# Side-chain substitutions in a nanobody against a DUF5615 family PIN-like protein

The starting design was a 120-residue nanobody (VHH), modelled against a DUF5615 family PIN-like protein from Synechococcales. Every structure and outcome here was computed, with binding judged from predicted interfaces rather than measured.

Target sequence: MHVGLAGAKDAAVFAHALARDQIVVTVNVGDFIRLAATIEVHPGVIALREAGLSAEQQWLRVQSACQLIQQRKDTDLINRVLEIQSEAVDVWHEIPAS

Starting nanobody: QVQLQESGGGLVQPGGSLRLSCTASESTSSNIREGWYRQISGKERELVARIFTVDGEKDYSDSVKGRFTITRDNTKNTVYLQMNSLKRGDTAVYYCNALEFEHLILSFIWGQGTQVTVSS

Folding the sequences together gives this model.
Amino acid sequence: MHVGLAGAKDAAVFAHALARDQIVVTVNVGDFIRLAATIEVHPGVIALREAGLSAEQQWLRVQSACQLIQQRKDTDLINRVLEIQSEAVDVWHEIPAS
Amino acid sequence: QVQLQESGGGLVQPGGSLRLSCTASESTSSNIREGWYRQISGKERELVARIFTVDGEKDYSDSVKGRFTITRDNTKNTVYLQMNSLKRGDTAVYYCNALEFEHLILSFIWGQGTQVTVSS
């Protein structure tokens, strides 16, 4: 299957993570929401909406997201996309919907 | 890449103490948190304690609060679990776990486990 150069890179990243039961963290929010929608079961995606974050800022946002996930009663990201819109604003997507 | 090695398990009487150690094979800036989980025979693996790298925030399961303490020695790349006032119900295989964030991927890394047996 040919998905074009840009889409092929994102799809390959996602496929690699799926094979290893790893969670993808992405700044390409729309693209990974679309990719997640095509997968029957995936370990989760964390999507960072904020533009211009440094690597250190990305790390801090991810650390905060991990603390948030682990504080919830429903503590995994299976078939979810957690969208981090700002340091204090998060949105949870069920993708694909059950 | 990173490998975790647990040590310090063994046989101890009720009321006794043990200290578990978990040493990482290399120092890494990608570490989000480290923790200890245990698997009691016939049950699923459960959280015991964890410590987050940036702020040092610690979290304990209710069953071990006040008895177990997690600490980290950054100079040795080692996380410790001090287990006091041990009970027979603490008998389990204890696993060290690290959550690493690198190249936009979150990875769970597990040690091989160390047996703790509380029996008289």

Numbering is sequential along each chain, without an antibody scheme. The nanobody's CDR3 lay along a target strand, where its Leu104 and Leu106 formed backbone hydrogen bonds with the target's Val25 and Ile23. Its Phe101 bridged that strand and a neighbouring helix, while CDR1 and CDR2 covered the helix from target Trp59 to Gln70.

Below, substituted residues are always the nanobody's, and their contact partners are the target's.

## Trial 1: Phe52Tyr

Phe52 in CDR2 rested against Gln63 and Gln67 on the helix. Tyrosine had a strongly negative predicted effect, leaving no reliable pose. Its added hydroxyl may have lacked room or a hydrogen-bonding partner.

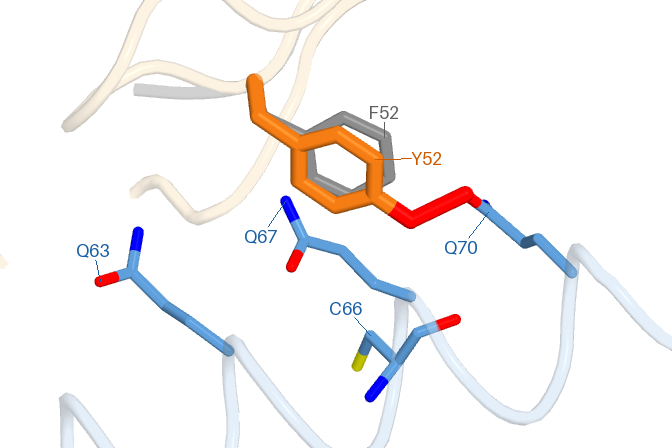
Phe52Tyr near Gln63, Cys66, Gln67 and Gln70, with the old side chain gray, the new one orange and target residues blue. These views use one predicted model apiece and draw its polar contacts as dashes; the description keeps to bonds found in a majority of the models.

## Trial 2: Leu99Tyr + Phe101Leu

In CDR3, Leu99 touched Cys66, and Phe101 lay against Val25, Trp59 and Val62. Changing both made predicted binding much weaker, and the complex could not be modelled with confidence. Crowding by tyrosine or loss of the phenyl ring could be responsible.

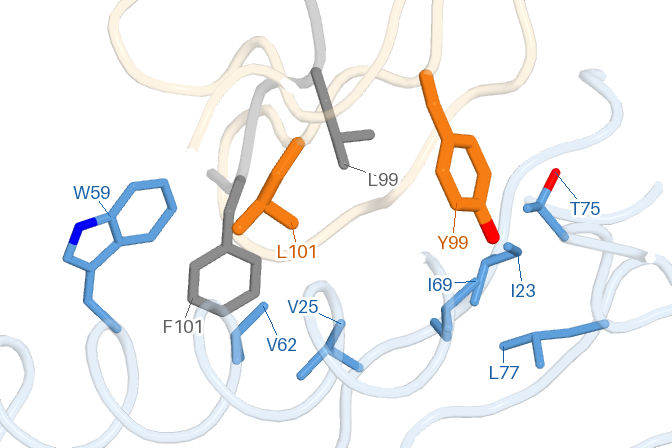
Leu99Tyr + Phe101Leu with target residues including Ile23, Val25, Trp59 and Val62.

## Trial 3: Phe52Ser

Serine replaced the ring that met Gln63 and Gln67. The modelled interface deteriorated sharply, with no dependable pose. Such a small, polar side chain probably left too little surface to pack against the helix.

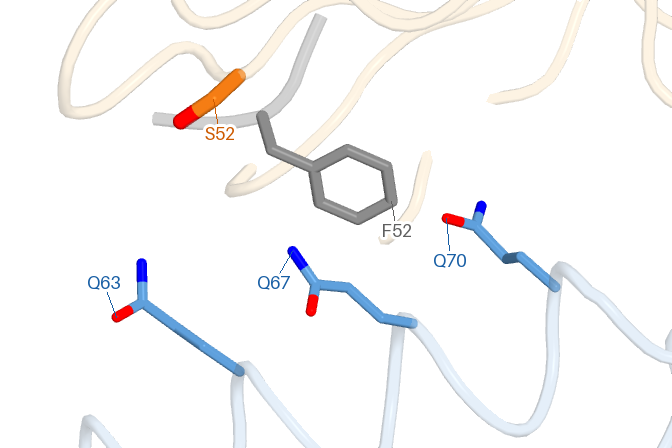
Phe52Ser beside target Gln63, Gln67 and Gln70.

## Trial 4: Phe52Leu

The same ring, against Gln63 and Gln67, became leucine. Predicted binding was much stronger, and this became the best design so far.

Leu52 packed against Gln67 and Gln70. The nanobody's Asp59 gained contact with Gln70 and a salt bridge to Lys73, while its Thr53 left Trp59 and its Val54 left Trp59 and Leu60. Leucine probably kept the nonpolar packing that serine lacked, while letting CDR2 settle along the helix more easily than either ring did.

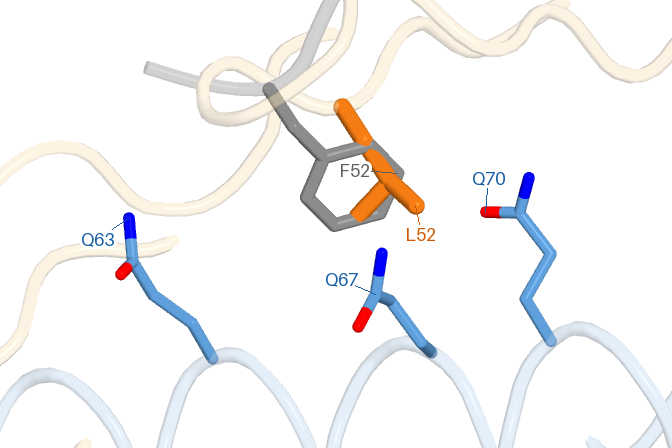
Phe52Leu beside target Gln63, Gln67 and Gln70.

## Trial 5: Asp55Asn

Asp55 in CDR2 hydrogen-bonded to Gln67. With its neutral counterpart, asparagine, predicted binding was essentially unchanged, and aspartate stayed. Asn55 only grazed Gln67, suggesting that this hydrogen bond contributed little.

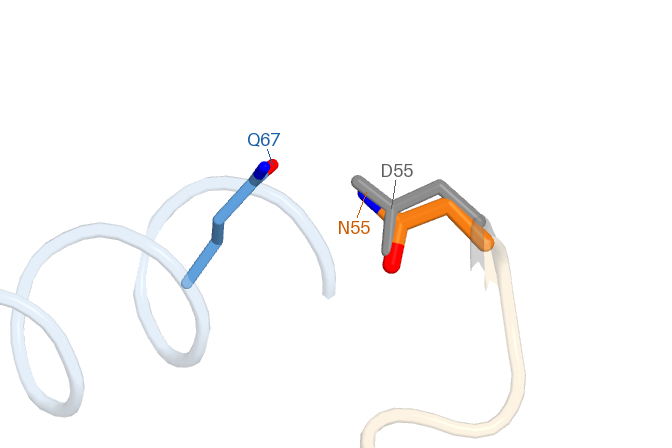
Asp55Asn next to target Gln67.

## Trial 6: Val54Arg

Val54 in CDR2 sat against Gln63. Arginine reduced predicted binding and was dropped. It reached Trp59 as well as Gln63, but the nanobody lost the hydrogen bond from its Arg50 to Gln70 and the salt bridge from its Asp59 to Lys73. Accommodating the long side chain may have shifted CDR2.

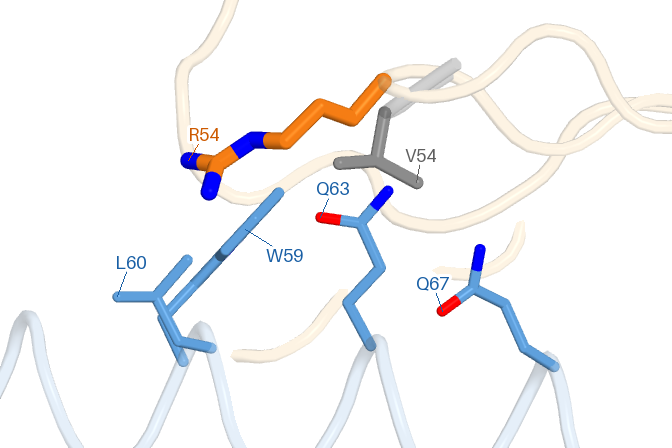
Val54Arg among target Trp59, Leu60, Gln63 and Gln67.

## Trial 7: Ser29Lys + Phe101Leu

Ser29 in CDR1 just brushed Trp59, while Phe101 contacted Val25, Trp59 and Val62. The predicted effect of the pair was strongly negative, and no trustworthy pose emerged. Phe101Leu was shared with trial 2, which casts suspicion on losing the ring, though it was never tested alone.

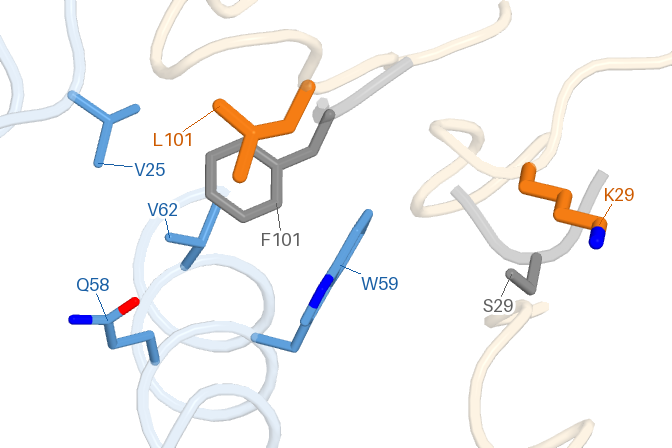
Ser29Lys + Phe101Leu with target Val25, Gln58, Trp59 and Val62.

## Trial 8: Leu104Asp + Ser107Met

Leu104 met Val25 through both a backbone hydrogen bond and packing, and Ser107 hydrogen-bonded to Gln22. Predicted binding fell steeply with the pair, and the placement became uncertain. Aspartate would put a charge beside a nonpolar valine, and methionine has no hydroxyl, so either could have loosened CDR3.

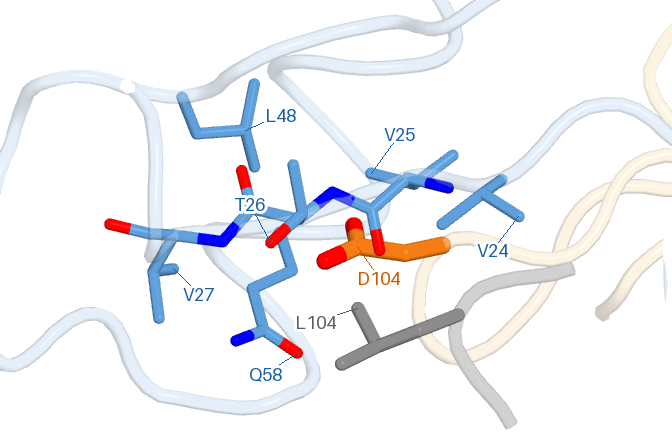
Leu104Asp, overlaid on the earlier design's pose, near target Val24, Val25, Val27 and Gln58.

## Trial 9: Phe101Ser + Leu106Pro

Phe101 covered Val25, Trp59 and Val62. Leu106 packed against Ile23, Val25 and Val62, with its backbone bonded to Ile23. The modelled interface deteriorated severely, giving no credible pose. Serine removes most of the hydrophobic bulk, and proline lacks the backbone NH used in strand pairing, so both are plausible causes.

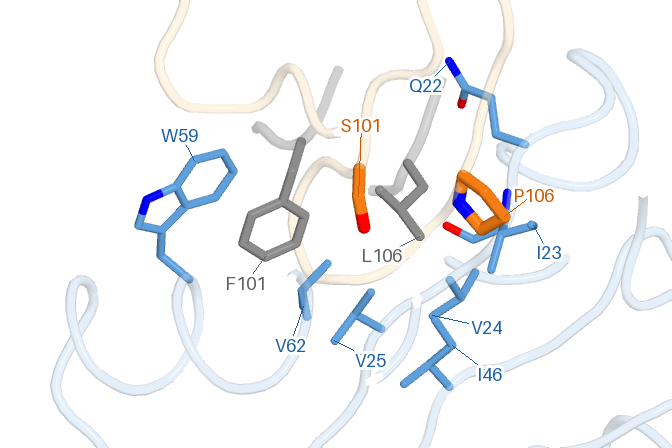
Phe101Ser + Leu106Pro, overlaid on the earlier design's pose, near target Ile23, Val25, Trp59 and Val62.

## Trial 10: Phe101Trp + Phe108Leu

Phe101 sat among Val25, Trp59 and Val62, and Phe108 leaned on Ile23. With one enlarged and the other shrunk, predicted binding was far weaker and no pose was convincing. Tryptophan may have been too large, or leucine may have covered Ile23 poorly.

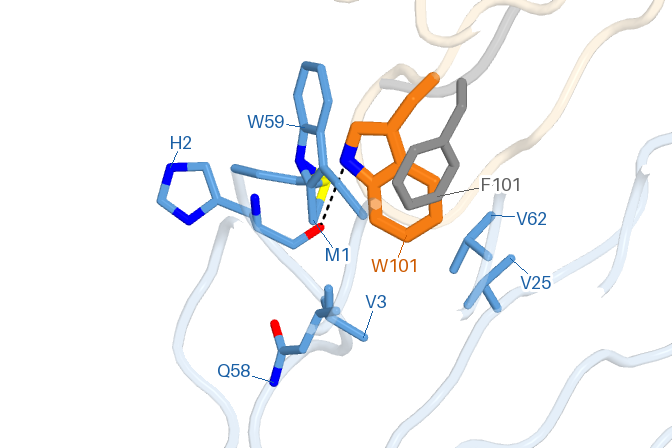
Phe101Trp with target residues including Val25, Gln58, Trp59 and Val62.

## Trial 11: Glu57Asp

Glu57 in CDR2 made only marginal contact with Gln70 in the best design so far. Shortening it to aspartate improved predicted binding, and the substitution was carried forward. Asp57 hydrogen-bonded to Gln70 through both side chain and backbone. With the charge unchanged, the likely advantage was a shorter, less flexible side chain that met the glutamine's amide at a better distance.

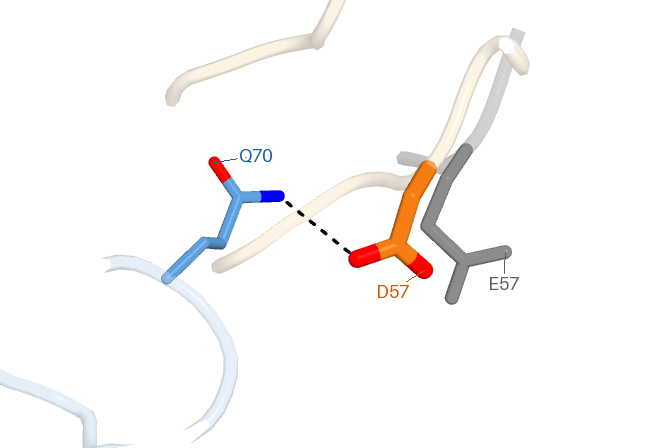
Glu57Asp next to target Gln70.

## Trial 12: Val54Arg

With Asp57 in place, Val54 touched Gln63 and Gln67. Arginine had a negative predicted effect in this background too.

Arg54 formed a salt bridge with Glu56 and packed against Trp59. However, the nanobody's Arg50 lost its hydrogen bonds to Gln70 and the backbone of Asp74, and its Asp57 lost the backbone hydrogen bond to Gln70. As in trial 6, gains at one end of the helix apparently cost more at the other.

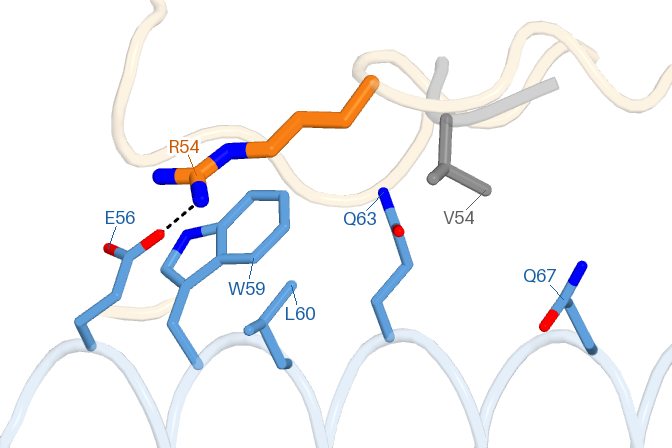
Val54Arg among target Glu56, Trp59, Leu60, Gln63 and Gln67.

## Trial 13: Ile32Thr

Ile32 in CDR1 nestled against Trp59, Gln63 and Cys66. Threonine greatly reduced predicted binding and left the pose unresolved. It keeps isoleucine's branching but is smaller and polar, which probably suited this largely hydrophobic patch poorly.

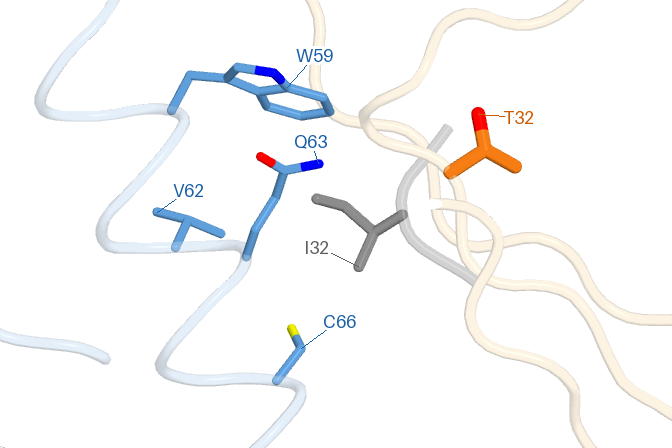
Ile32Thr, overlaid on the earlier design's pose, near target Trp59, Val62, Gln63 and Cys66.

## Trial 14: Ser29Arg + Ile32Ser

Ser29 lay at the fringe of Trp59, and Ile32 contacted Trp59, Gln63 and Cys66. The pair made predicted binding much weaker, without a reliable pose. Given trial 13, a small polar residue at 32 could have been enough, though the arginine may have contributed.

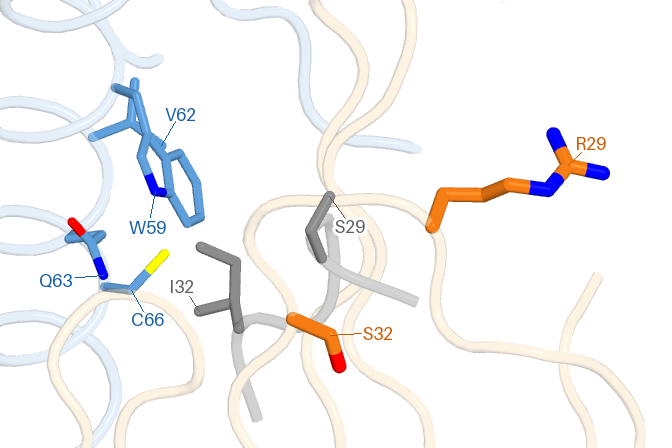
Ser29Arg + Ile32Ser with target Trp59, Val62, Gln63 and Cys66.

## Trial 15: Ser30Gln + Leu106Ile

Ser30 in CDR1 scarcely reached Trp59. Leu106 was backbone-bonded to Ile23 and packed against Ile23, Val25 and Val62. The modelled interface improved, and both substitutions joined the best design so far.

Gln30 packed against Trp59, while Ile106 kept the strand contacts but left Val62. Elsewhere, the nanobody's Ile32, Leu47 and Asp59 lost contact with Gln63, Thr75 and Lys73, respectively. Glutamine's reach and isoleucine's preference for strand geometry could each have helped, but neither was isolated.

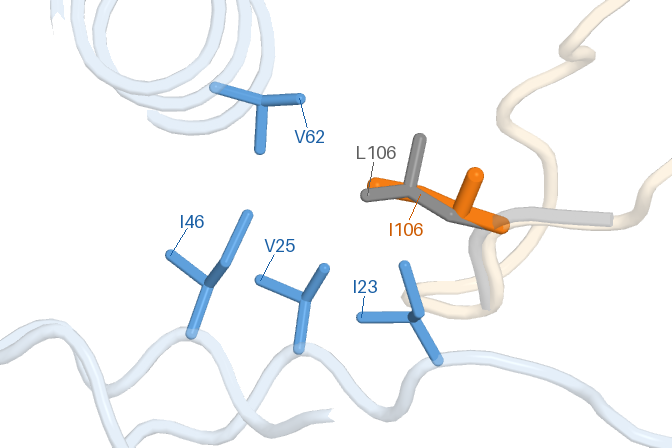
Leu106Ile among target Ile23, Val25, Ile46 and Val62.

## Trial 16: Ile32Phe

Ile32 now touched Trp59 and Cys66. Phenylalanine had a large negative predicted effect. It kept those partners and added Val62, so the contacts alone do not explain the result. Taken with threonine, it suggests that this position needed isoleucine's size and shape as well as its hydrophobicity.

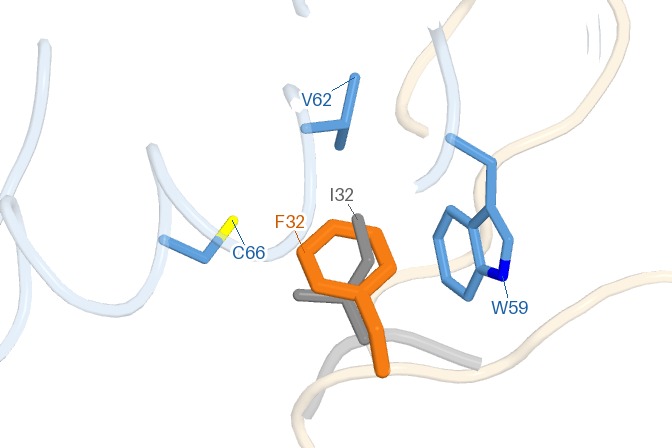
Ile32Phe against target Trp59, Val62 and Cys66.

## Trial 17: Ile106Phe

Ile106 paired with the backbone of Ile23 and packed against Ile23 and Val25. With phenylalanine, predicted binding dropped sharply and the nanobody had no well-defined placement. Leucine and isoleucine had both fitted, so the ring was probably too bulky to let the backbones pair.

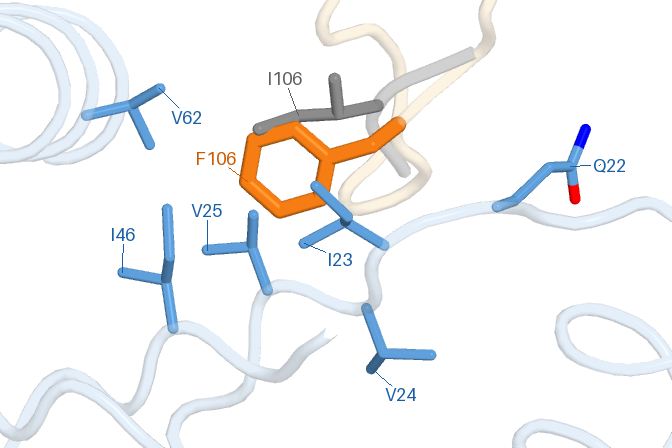
Ile106Phe, overlaid on the earlier design's pose, near target Ile23, Val25, Ile46 and Val62.

## Trial 18: Gln30Ser + Leu104Phe

Gln30 rested on Trp59, and Leu104 had backbone and packing contacts with Val25. Predicted binding was weaker with this pair, which was not kept. Ser30 hardly met Trp59, whereas Phe104 retained the Val25 contacts and added Gln58. Lost packing at 30 is a plausible cause, but a cost from Phe104 cannot be excluded.

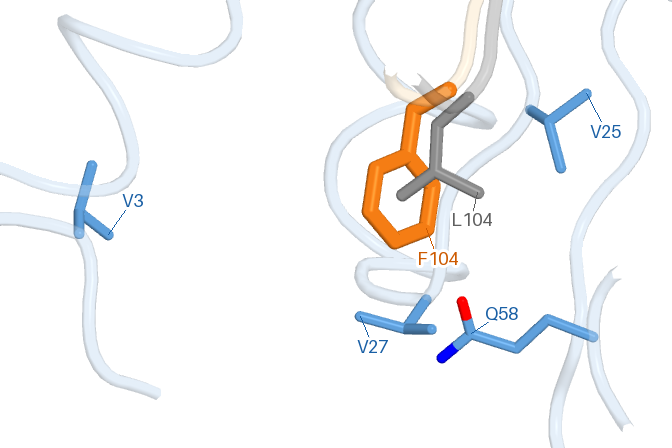
Leu104Phe among target Val3, Val25, Val27 and Gln58.

## Trial 19: Leu52Ser

Leu52 now lay against Cys66 and Gln67. On changing it to serine, the modelled interface deteriorated greatly. Ser52 held no consistent target contact, and the nanobody's Asp57 lost its hydrogen bonds to Gln70. Leucine's packing probably also positioned the neighbouring polar contacts.

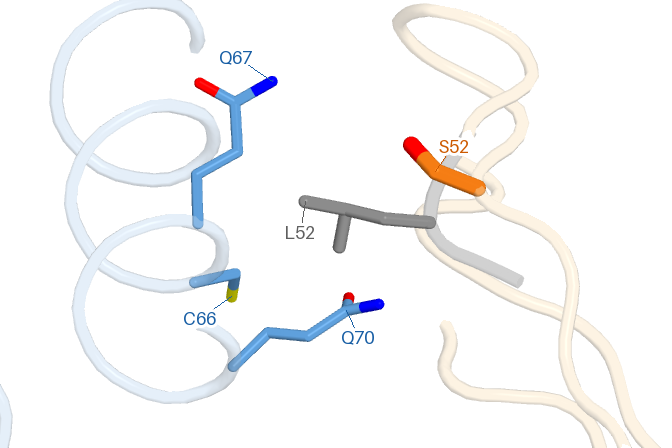
Leu52Ser beside target Cys66, Gln67 and Gln70.

## The resulting design and what the target wants

The overall best design came from trial 15 and carried Ser30Gln + Phe52Leu + Glu57Asp + Leu106Ile. Its interface was confidently modelled, and its predicted binding was much stronger than at the start.

Final nanobody: QVQLQESGGGLVQPGGSLRLSCTASESTSQNIREGWYRQISGKERELVARILTVDGDKDYSDSVKGRFTITRDNTKNTVYLQMNSLKRGDTAVYYCNALEFEHLIISFIWGQGTQVTVSS

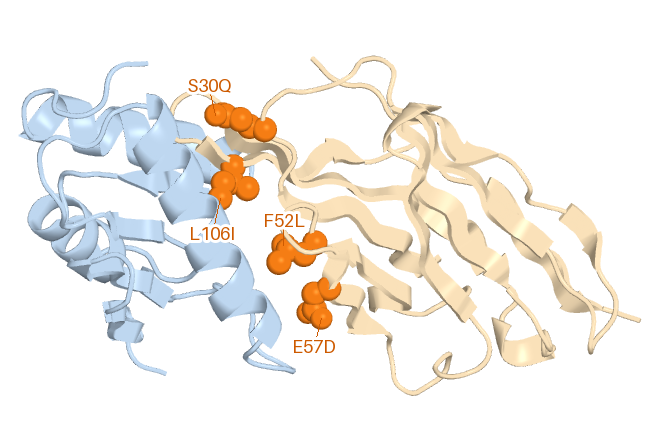
The whole final complex, with the target pale blue, the nanobody pale orange and side chains that differ from the start as orange spheres.

Along the target's Ile23 to Val25 strand, the predictions favored backbone pairing by hydrophobic residues: leucine at nanobody position 104 and isoleucine or leucine at 106. The nanobody's Ile105, Ser107 and Phe108 supported this pairing, and its Phe101 bridged to target Trp59 and Val62. Every variant that replaced Phe101 fared much worse, although each carried a second substitution.

Against the helix, the predictions favored medium-sized aliphatic side chains at nanobody positions 32 (isoleucine) and 52 (leucine), compact valine at 54, and aspartate at 57 to hydrogen-bond with target Gln70. Glutamine at 30 may help by covering target Trp59, while 55 accepted aspartate or asparagine. The nanobody's framework Lys65 ended up near the like-charged target Lys73, a possible liability that went untested.

The predictions argued against aromatic or small polar residues at 32 and 52, phenylalanine at 106 and arginine at 54. Proline or charge in the paired stretch of CDR3 also looked risky, on evidence from double substitutions only. Overall, the models favored side chains that fitted the available space and preserved neighbouring hydrogen bonds over larger ones that simply touched more of the target.